Nanobody changes at a helical surface of lwe1727

The binder covers a mostly helical surface of UPF0435 protein lwe1727, from Listeria welshimeri serovar 6b, where leucine and phenylalanine side chains lie among acidic and basic ones. It is a nanobody, and it reaches this surface chiefly through its CDR2 and CDR3 loops. All structures and binding effects here are computed, not measured, and may be mistaken.

Target sequence: MNLETPSQENVNFMLTEITTKLKMVNVGVFENLELDSVDYNALIDIYQLIKRKSNFSPREMQLFAEELRRIRK

Starting nanobody: EVQLVESGGGLVKPGGSLRLSCAASGFTISDYSSAWFRQAPGKEREFVSAINLIDMTKYADSVKGRFTISRDNAKNSLYLQMNSLRAEDTAVYYCAATRRLFMRSSAFDNGVWGQGTLVTVSS

The two are predicted to dock like this:
């Protein structure tokens, strides 16, 4: 997967991976999030950090969720 | 007022070691992601290393295996241990902090910055 090139497919892929890994319950706020409305570099940053850990504390989950909510332009 | 103050720079021979310190005042460094940047004469400032607020670390490829970033929450300070120094490491080294979790260079653009400490690696 080449995430360096922004695309709607890459946004959807990263959001699915992030929300699944964080075990987020209320993911509807990210449904249909369009490429043009996303800080793509911030999304990549979150994705790459998420992939480096296998377990997340409640505080860590909250910190990642806060960053994820800020990806909208 | 929030401040970052770097220290520990100096003249060192190639192959030598140096430890940089960055003291934070006016805020608690463990609530921030912190990073070292450097700027060599005639070049743009570049990312060196970061430690984020959940203790994940990142290093530029050019310094991996030679430099180690650390944070001492009791002393409210950030450190950079620099080993196996090379002439190419000559630069002014800056400490920076951000409330963001990211360790990308741009995460620090609106952060707190120190004034820099000069490191010269020369025969």
């Amino acid at each position: 997967m080449n995430l360096e090139t922004p695309s709607q497919e890459n946004v959807n892929f990263m959001l699915t991976e992030i929300t699944t890994k964080l075990k987020m319950v209320n993911v509807g706020v990210f449904e249909n999030l369009e490429l043009d409305s996303v800080d793509y570099n911030a999304l990549i940053d979150i994705y790459q950090l998420i992939k480096r850990k296998s377990n997340f504390s409640p505080r860590e989950m909250q910190l990642f969720a806060e960053e994820l909510r800020r990806i909208r332009k | 007022e929030v401040q970052l103050v770097e220290s520990g720079g100096g003249l060192v021979k190639p192959g030598g070691s140096l430890r940089l310190s960055c003291a934070a005042s006016g805020f608690t460094i463990s609530d921030y992601s912190s990073a070292w940047f450097r700027q060599a004469p005639g070049k743009e400032r570049e990312f060196v290393s970061a430690i984020n607020l959940i203790d994940m670390t990142k290093y530029a490829d050019s310094v991996k295996g030679r430099f180690t970033i650390s944070r001492d929450n009791a002393k409210n300070s950030l450190y950079l241990q620099m080993n196996s120094l090379r002439a190419e490491d000559t630069a002014v080294y800056y400490c920076a902090a951000t409330r963001r979790l990211f360790m990308r260079s741009s995460a620090f653009d609106n952060g707190v910055w120190g004034q820099g400490t000069l490191v010269t690696v020369s025969s």

Residues are numbered sequentially along each chain, not by an antibody scheme. Every change is in the binder, and each mutant is built on and compared with the current lead, initially the starting nanobody.

What happens when N52F, M56Y and T57D come together? Asn52 grazes target Leu49, Met56 rests against target Leu49, Arg52 and Lys53, and the Thr57 backbone hydrogen-bonds to that arginine. Predicted binding is weaker. The mutant cannot be placed reliably on the target, so contacts cannot tell us why.

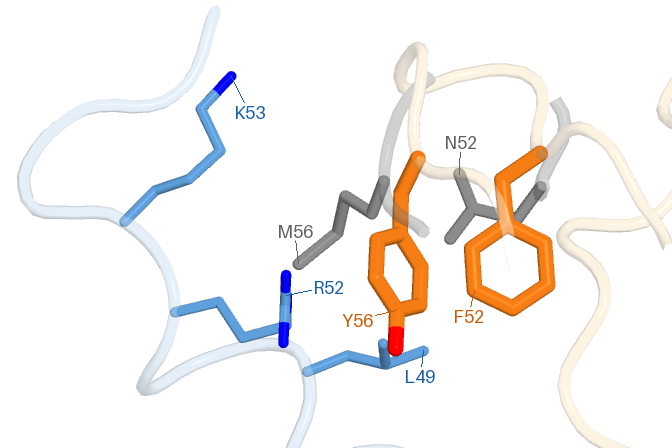
M56Y and N52F beside target Leu49, Arg52 and Lys53, with old side chains gray, new ones orange and target residues blue. Dashes in these pictures mark polar contacts in a single prediction; the text goes by what most predictions agree on, which may be fewer bonds.

How do N52V, M56R and R99K fare? The first two revisit the contacts around target Leu49, while Arg99 only brushes target Glu67. This mutant is inferior by the score, and its placement is uncertain. An arginine near target Arg52 and Lys53 might be repelled, though that change is not tested alone.

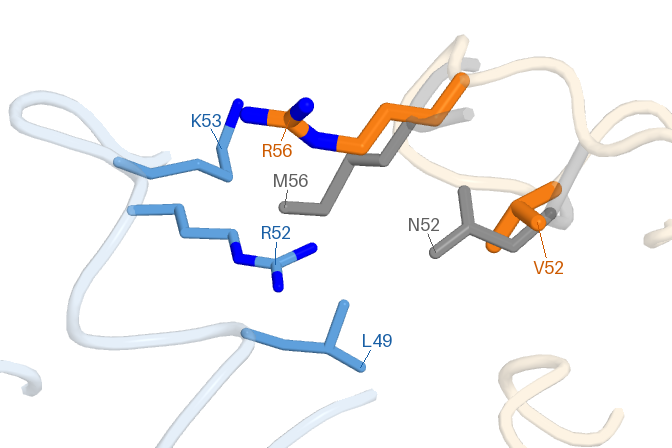
M56R and N52V with target Leu49, Arg52 and Lys53.

What would you expect from I54H, M56L and R104K? Besides Met56, they replace Ile54, which lies against target Glu60 and Phe64, and Arg104, which forms a salt bridge with target Asp45. Predicted binding is far weaker, with no dependable model of the complex. Two changes look conservative, but reshaping three contact residues at once may spoil the fit.

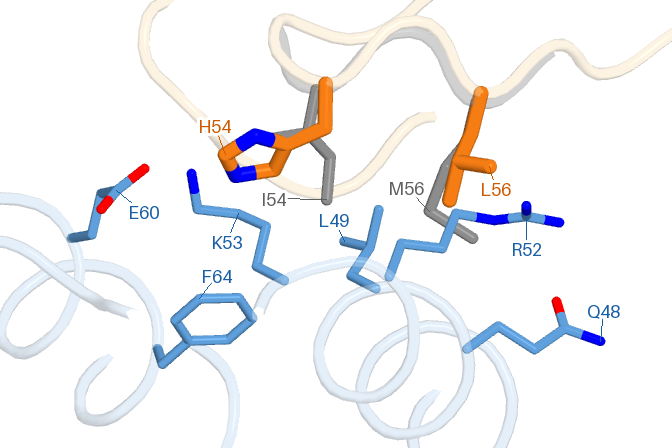
I54H and M56L, the old binder overlaid on the new pose, with target Gln48, Leu49, Arg52, Lys53, Glu60 and Phe64.

And M56Q alone, where methionine meets target Leu49, Arg52 and Lys53? By the score, it is inferior. Its contacts are uncertain, but glutamine is similar in length and more polar, suggesting that the leucine and the hydrocarbon stems of the basic residues prefer a nonpolar neighbor.

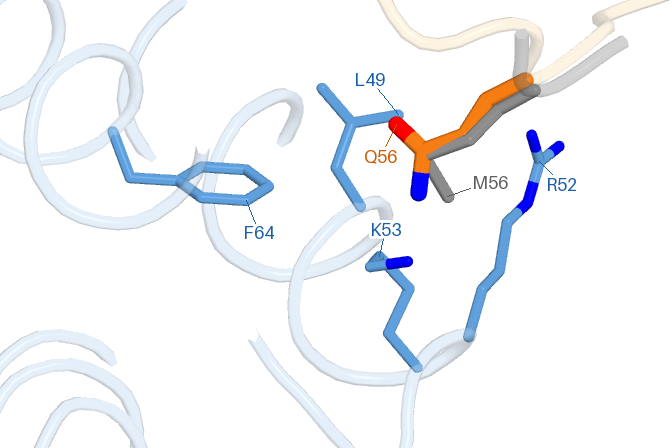
M56Q with target Leu49, Arg52, Lys53 and Phe64.

In CDR3, what do F102I, M103L and S105A do? Phe102 contacts target Ala42, Asp45, Ile46 and Glu67, Met103 grazes target Leu49 and Arg52, and Ser105 has no lasting partner. Predicted binding is far stronger, and this mutant becomes the current lead. Ile102 retains target Asp45 and Glu67, while Leu103 settles against target Leu49 and binder Leu101 leaves it. Binder Arg104 now touches target Asn41 and hydrogen-bonds to its backbone. A smaller residue at 102 may let the loop seat better, but the gain belongs to the set.

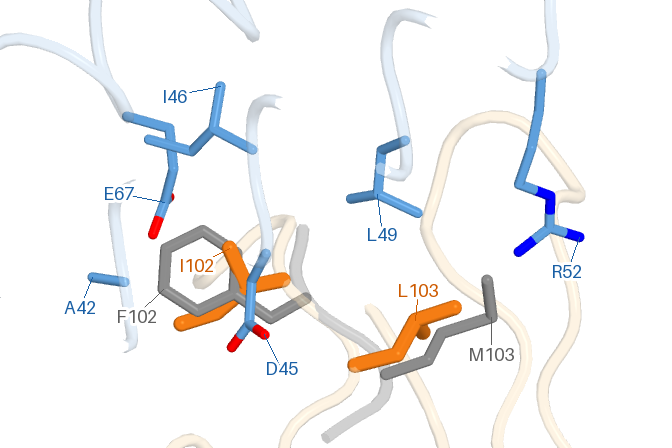
F102I and M103L with target Ala42, Asp45, Ile46, Leu49, Arg52 and Glu67.

Where do I54N, I102M and R104N take us? Ile54 covers target Glu60 and Phe64, Ile102 meets target Asp45 and Glu67, and Arg104 holds target Asn41 and Asp45. The result is far inferior by the score and has no trustworthy placement. Losing both a nonpolar contact and a salt bridge is a plausible cause.

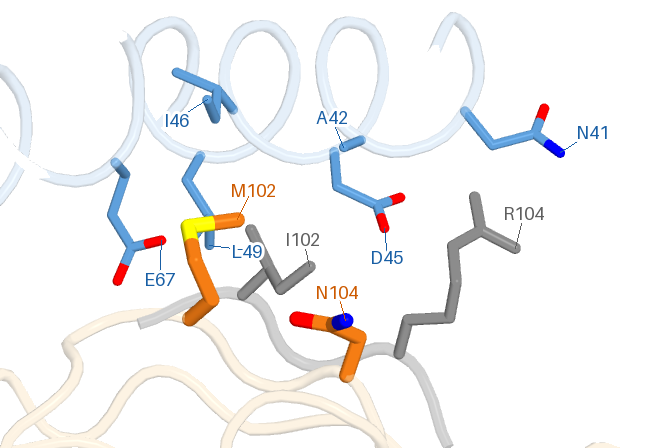
I102M and R104N with target Asn41, Ala42, Asp45, Ile46, Leu49 and Glu67.

What if M56F puts a ring where methionine meets target Leu49, Arg52 and Lys53? Predicted binding is about the same, so methionine stays. The ring touches the same residues, although binder Arg104 loses its close packing against target Asp45. The position apparently accepts more than one nonpolar shape.

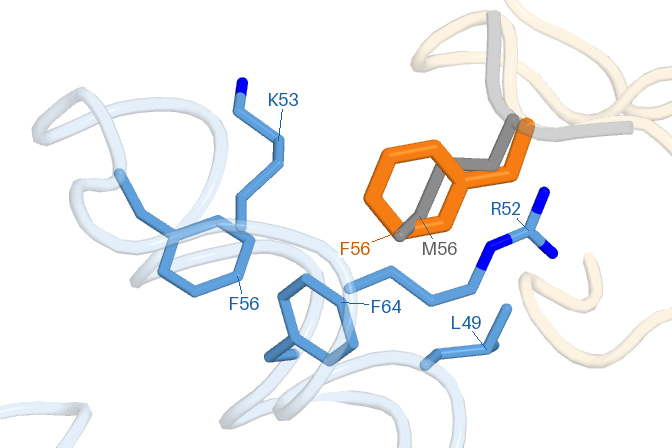
M56F with the target's Leu49, Arg52, Lys53, Phe56 and Phe64.

What comes of S34V with the reversals L103M and A105S? Leu103 rests on target Leu49, while Ser34 and Ala105 have no regular contact. The mutant is superior by the score and becomes the current lead. Val34 and Ser105 stay off the target, and Met103 only skims target Leu49 and Arg52, so contacts do not explain the gain. Valine might support the loops from within, but its effect is not isolated.

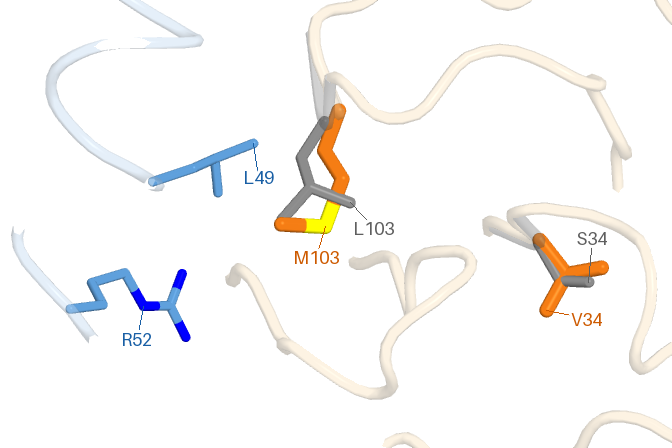
L103M and S34V with target Leu49 and Arg52.

How does the surface receive I54Y, T57Q and L101Y? Ile54 touches target Glu60 and Phe64, and the Thr57 backbone bonds to target Arg52. Leu101 lies against target Leu63, Phe64 and Glu67, with a backbone hydrogen bond to the last. Predicted binding becomes much weaker. No reliable arrangement emerges, but two tyrosines may crowd target Phe64.

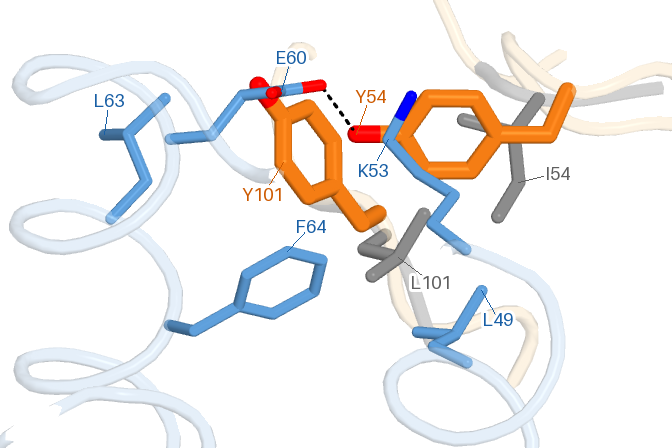
I54Y and L101Y, the old binder overlaid on the new pose, with target Leu49, Lys53, Glu60, Leu63 and Phe64.

What does L53Q do, given that Leu53 leans on target Leu63? Predicted binding is slightly stronger, making this the current lead. The Gln53 backbone hydrogen-bonds to target Arg59, and binder Arg100 gains packing against target Glu67. Since the bond uses the backbone, glutamine may help indirectly, through the position of the loop.

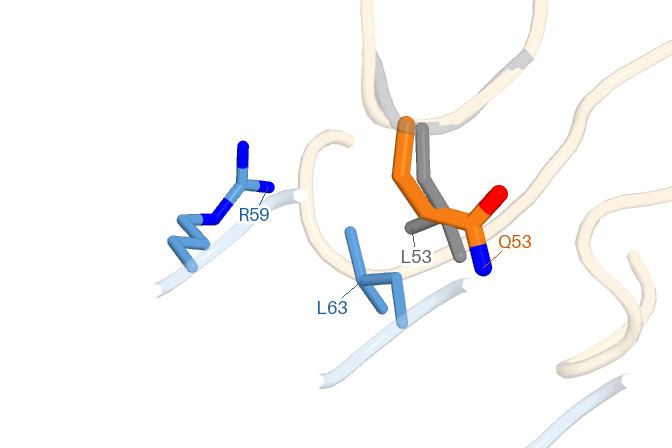
L53Q with target Arg59 and Leu63.

Then what of Q53Y, at the residue now bonded to target Arg59? It is inferior by the score. Tyr53 gives up that bond and touches target Leu63, which binder Leu101 no longer reaches. The ring may win its contact at another residue's expense.

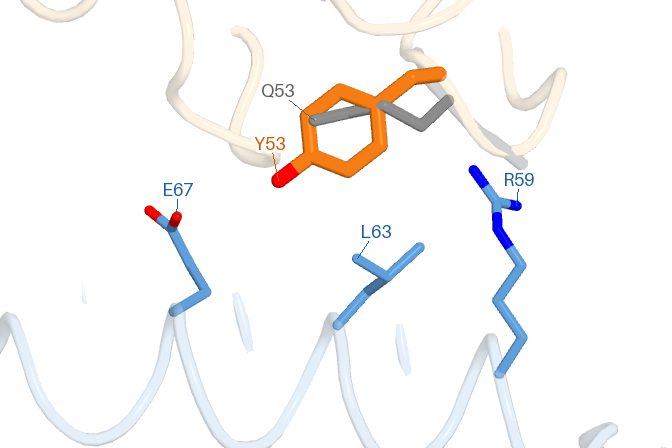
Q53Y with target Arg59, Leu63 and Glu67.

How do V34L, K58Q and M103F compare? Val34 and Lys58 lack steady partners, and Met103 skims target Leu49 and Arg52. Predicted binding is probably weaker. Phe103 rests on target Leu49, Gln58 brushes target Arg52, binder Met56 reaches target Phe64, and Leu34 stays clear. These added contacts leave the likely loss unexplained.

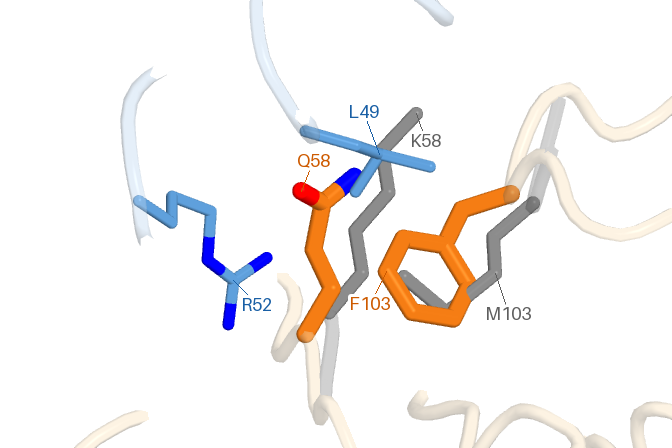
M103F and K58Q with target Leu49 and Arg52.

What follows from R100Y, I102H and R104H? Arg100 forms a salt bridge with target Glu67 but sits near the like charge of target Arg70. Ile102 contacts target Ala42, Asp45 and Glu67, and Arg104 engages target Asn41 and Asp45. The mutant proves inferior by the score. Tyr100 and His104 keep their neighbors but lose the salt bridges. His102 hydrogen-bonds to target Glu67, and target Asp45 gains a salt bridge from binder Lys58 and a backbone bond from binder Met103. The new bonds seemingly cannot repay what is lost.

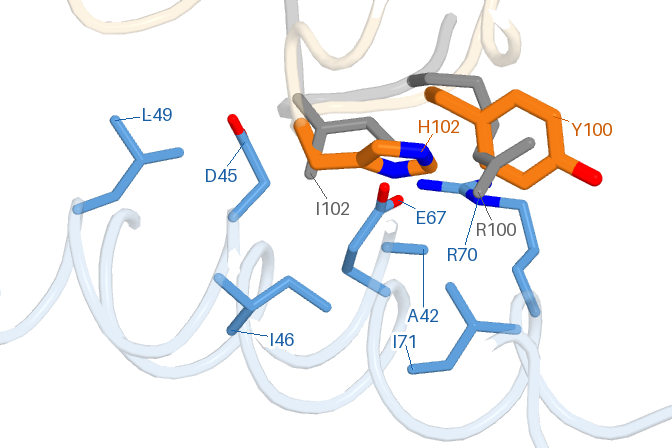
I102H and R100Y with target Ala42, Asp45, Ile46, Leu49, Glu67, Arg70 and Ile71.

What does R104S do alone, replacing the arginine that spans target Asn41 and Asp45? Predicted binding weakens. Serine hydrogen-bonds to the aspartate, and binder Ile102 adds contacts with target Ile46 and Leu49, but the salt bridge and the hold on the asparagine disappear. Arginine's charge and reach probably both matter.

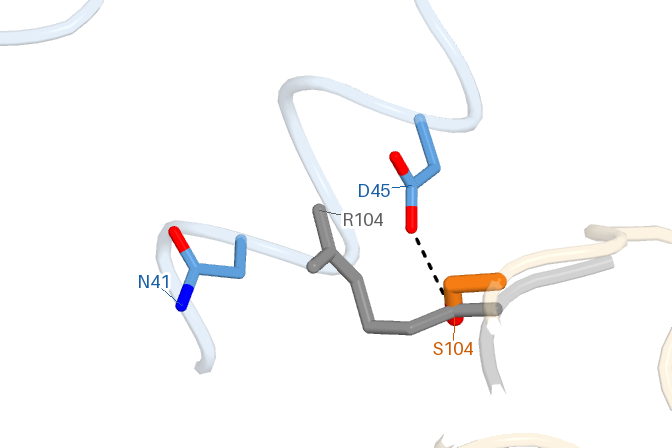
R104S with target Asn41 and Asp45.

How about D31E, Q53P and I102H? Asp31 has no settled contact, Gln53 bonds to target Arg59, and Ile102 lies against target Ala42, Asp45 and Glu67. By the score this is far inferior, and its contacts cannot be assigned. Proline may distort CDR2, and histidine at 102 may contribute too.

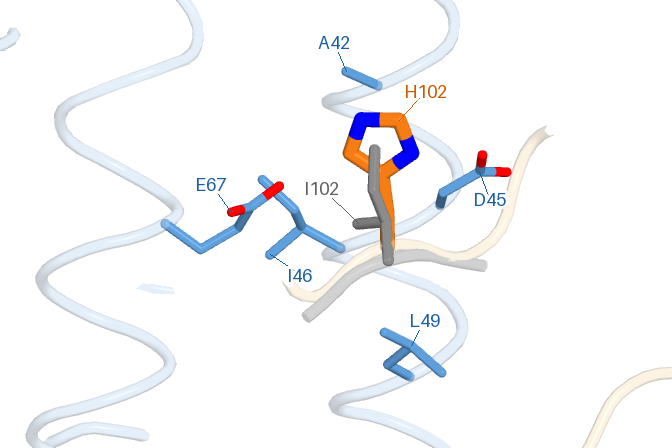
I102H with target Ala42, Asp45, Ile46, Leu49 and Glu67.

What if D31R and I102V accompany R104S? Asp31 is off the interface, while Ile102 and Arg104 share target Asp45 among their partners. Binding is predicted to be weaker. Arg31 finds no partner, Val102 meets target Asp45, Ile46, Leu49 and Glu67, and binder Leu101 regains target Leu49. Ser104 again offers only a hydrogen bond to the aspartate, which could account for the loss.

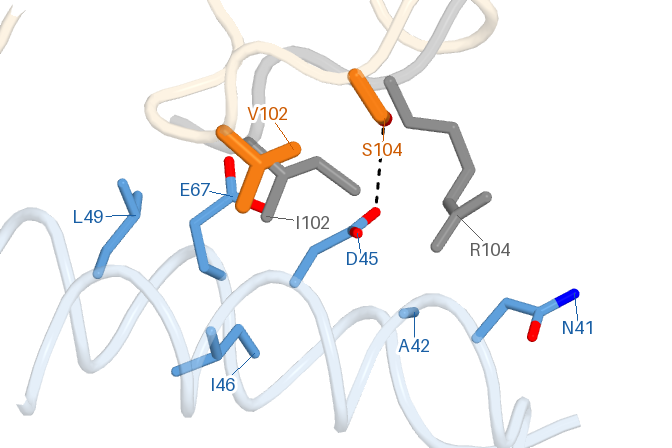
I102V and R104S with target Asn41, Ala42, Asp45, Ile46, Leu49 and Glu67.

Which way do S33T, K58Q and R99K move things, when none of the old residues consistently touches the target? The mutant is about level by the score and is not kept. Gln58 hydrogen-bonds to target Arg52, Lys99 grazes target Arg70, and Thr33 remains apart. The new bond may merely replace one to water.

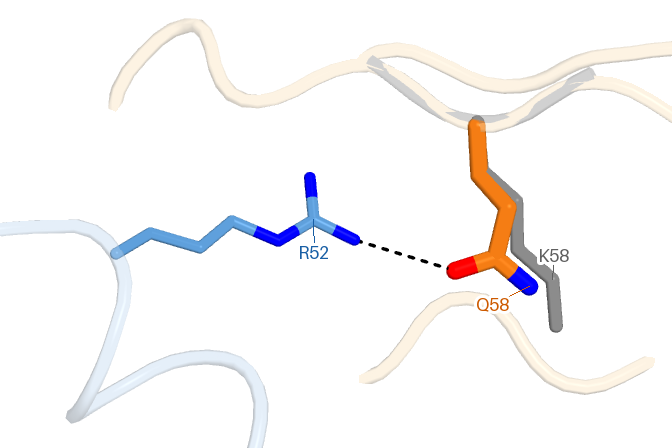
K58Q with target Arg52.

What is your guess for S33T, M103W and D109K, where only Met103 reaches the target, lightly, at Leu49 and Arg52? Predicted binding hardly moves, and the current lead stands. Trp103 contacts both target residues more fully, while Thr33 and Lys109 find no partner. Extra contact here brings no evident benefit in this combination.

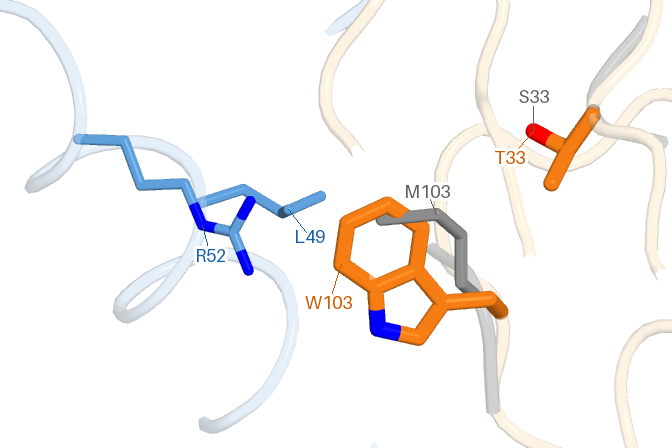
M103W and S33T with target Leu49 and Arg52.

And D31E by itself, at a residue with no lasting target contact? It is essentially tied by the score and is not adopted. Glu31 keeps the charge and also stays clear, which likely explains the tie.

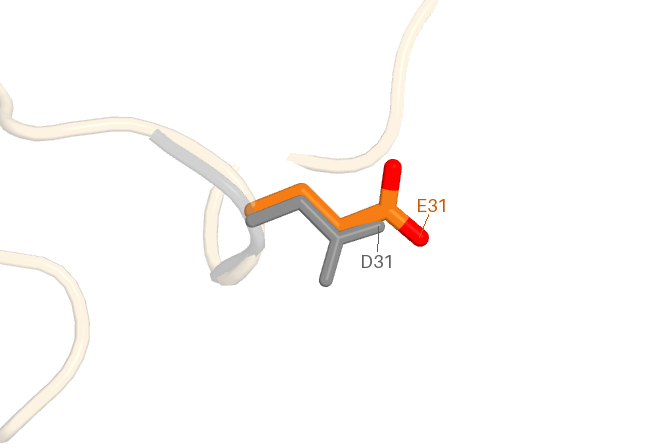
D31E, with no target residue near enough to draw.

The best design overall carries S34V, L53Q and F102I. Its predicted binding is far stronger than that of the starting nanobody, and its interface is modelled with confidence.

Final sequence: EVQLVESGGGLVKPGGSLRLSCAASGFTISDYSVAWFRQAPGKEREFVSAINQIDMTKYADSVKGRFTISRDNAKNSLYLQMNSLRAEDTAVYYCAATRRLIMRSSAFDNGVWGQGTLVTVSS

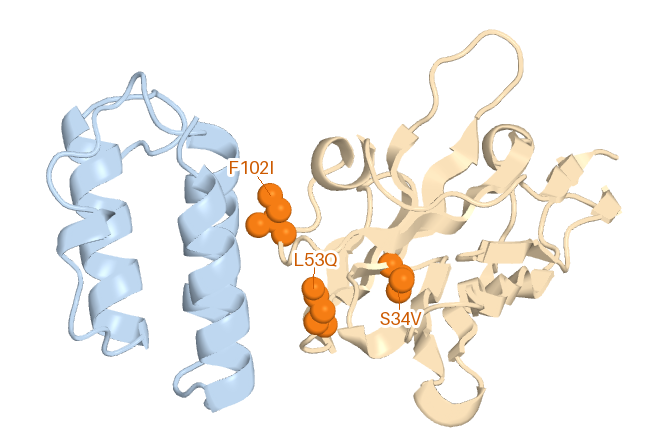
The whole final complex, target pale blue and binder pale orange, with side chains that differ from the start as orange spheres.

So what does this target want from a binder? In CDR3, the predictions favor Arg104 reaching target Asn41 and Asp45, a medium-sized nonpolar residue such as Ile102 beside it, Leu101 against target Leu63 and Phe64, and Arg100 paired with target Glu67. In CDR2, they favor Ile54 against target Glu60 and Phe64, and methionine or phenylalanine at 56 over target Leu49. Backbone hydrogen bonds complete the interface, from binder Ser30 and Gln53 to target Arg59 and from binder Thr57 to target Arg52, while Val34 may help indirectly.

The evidence is cleanest at binder positions 53, 56 and 104, where single changes argue against tyrosine, glutamine and serine, respectively. More tentatively, the predictions disfavor polar or bulky replacements at 54 and 101, histidine at 102 and proline at 53. They favor preserving the nonpolar contacts and salt bridges over simply adding more contacts.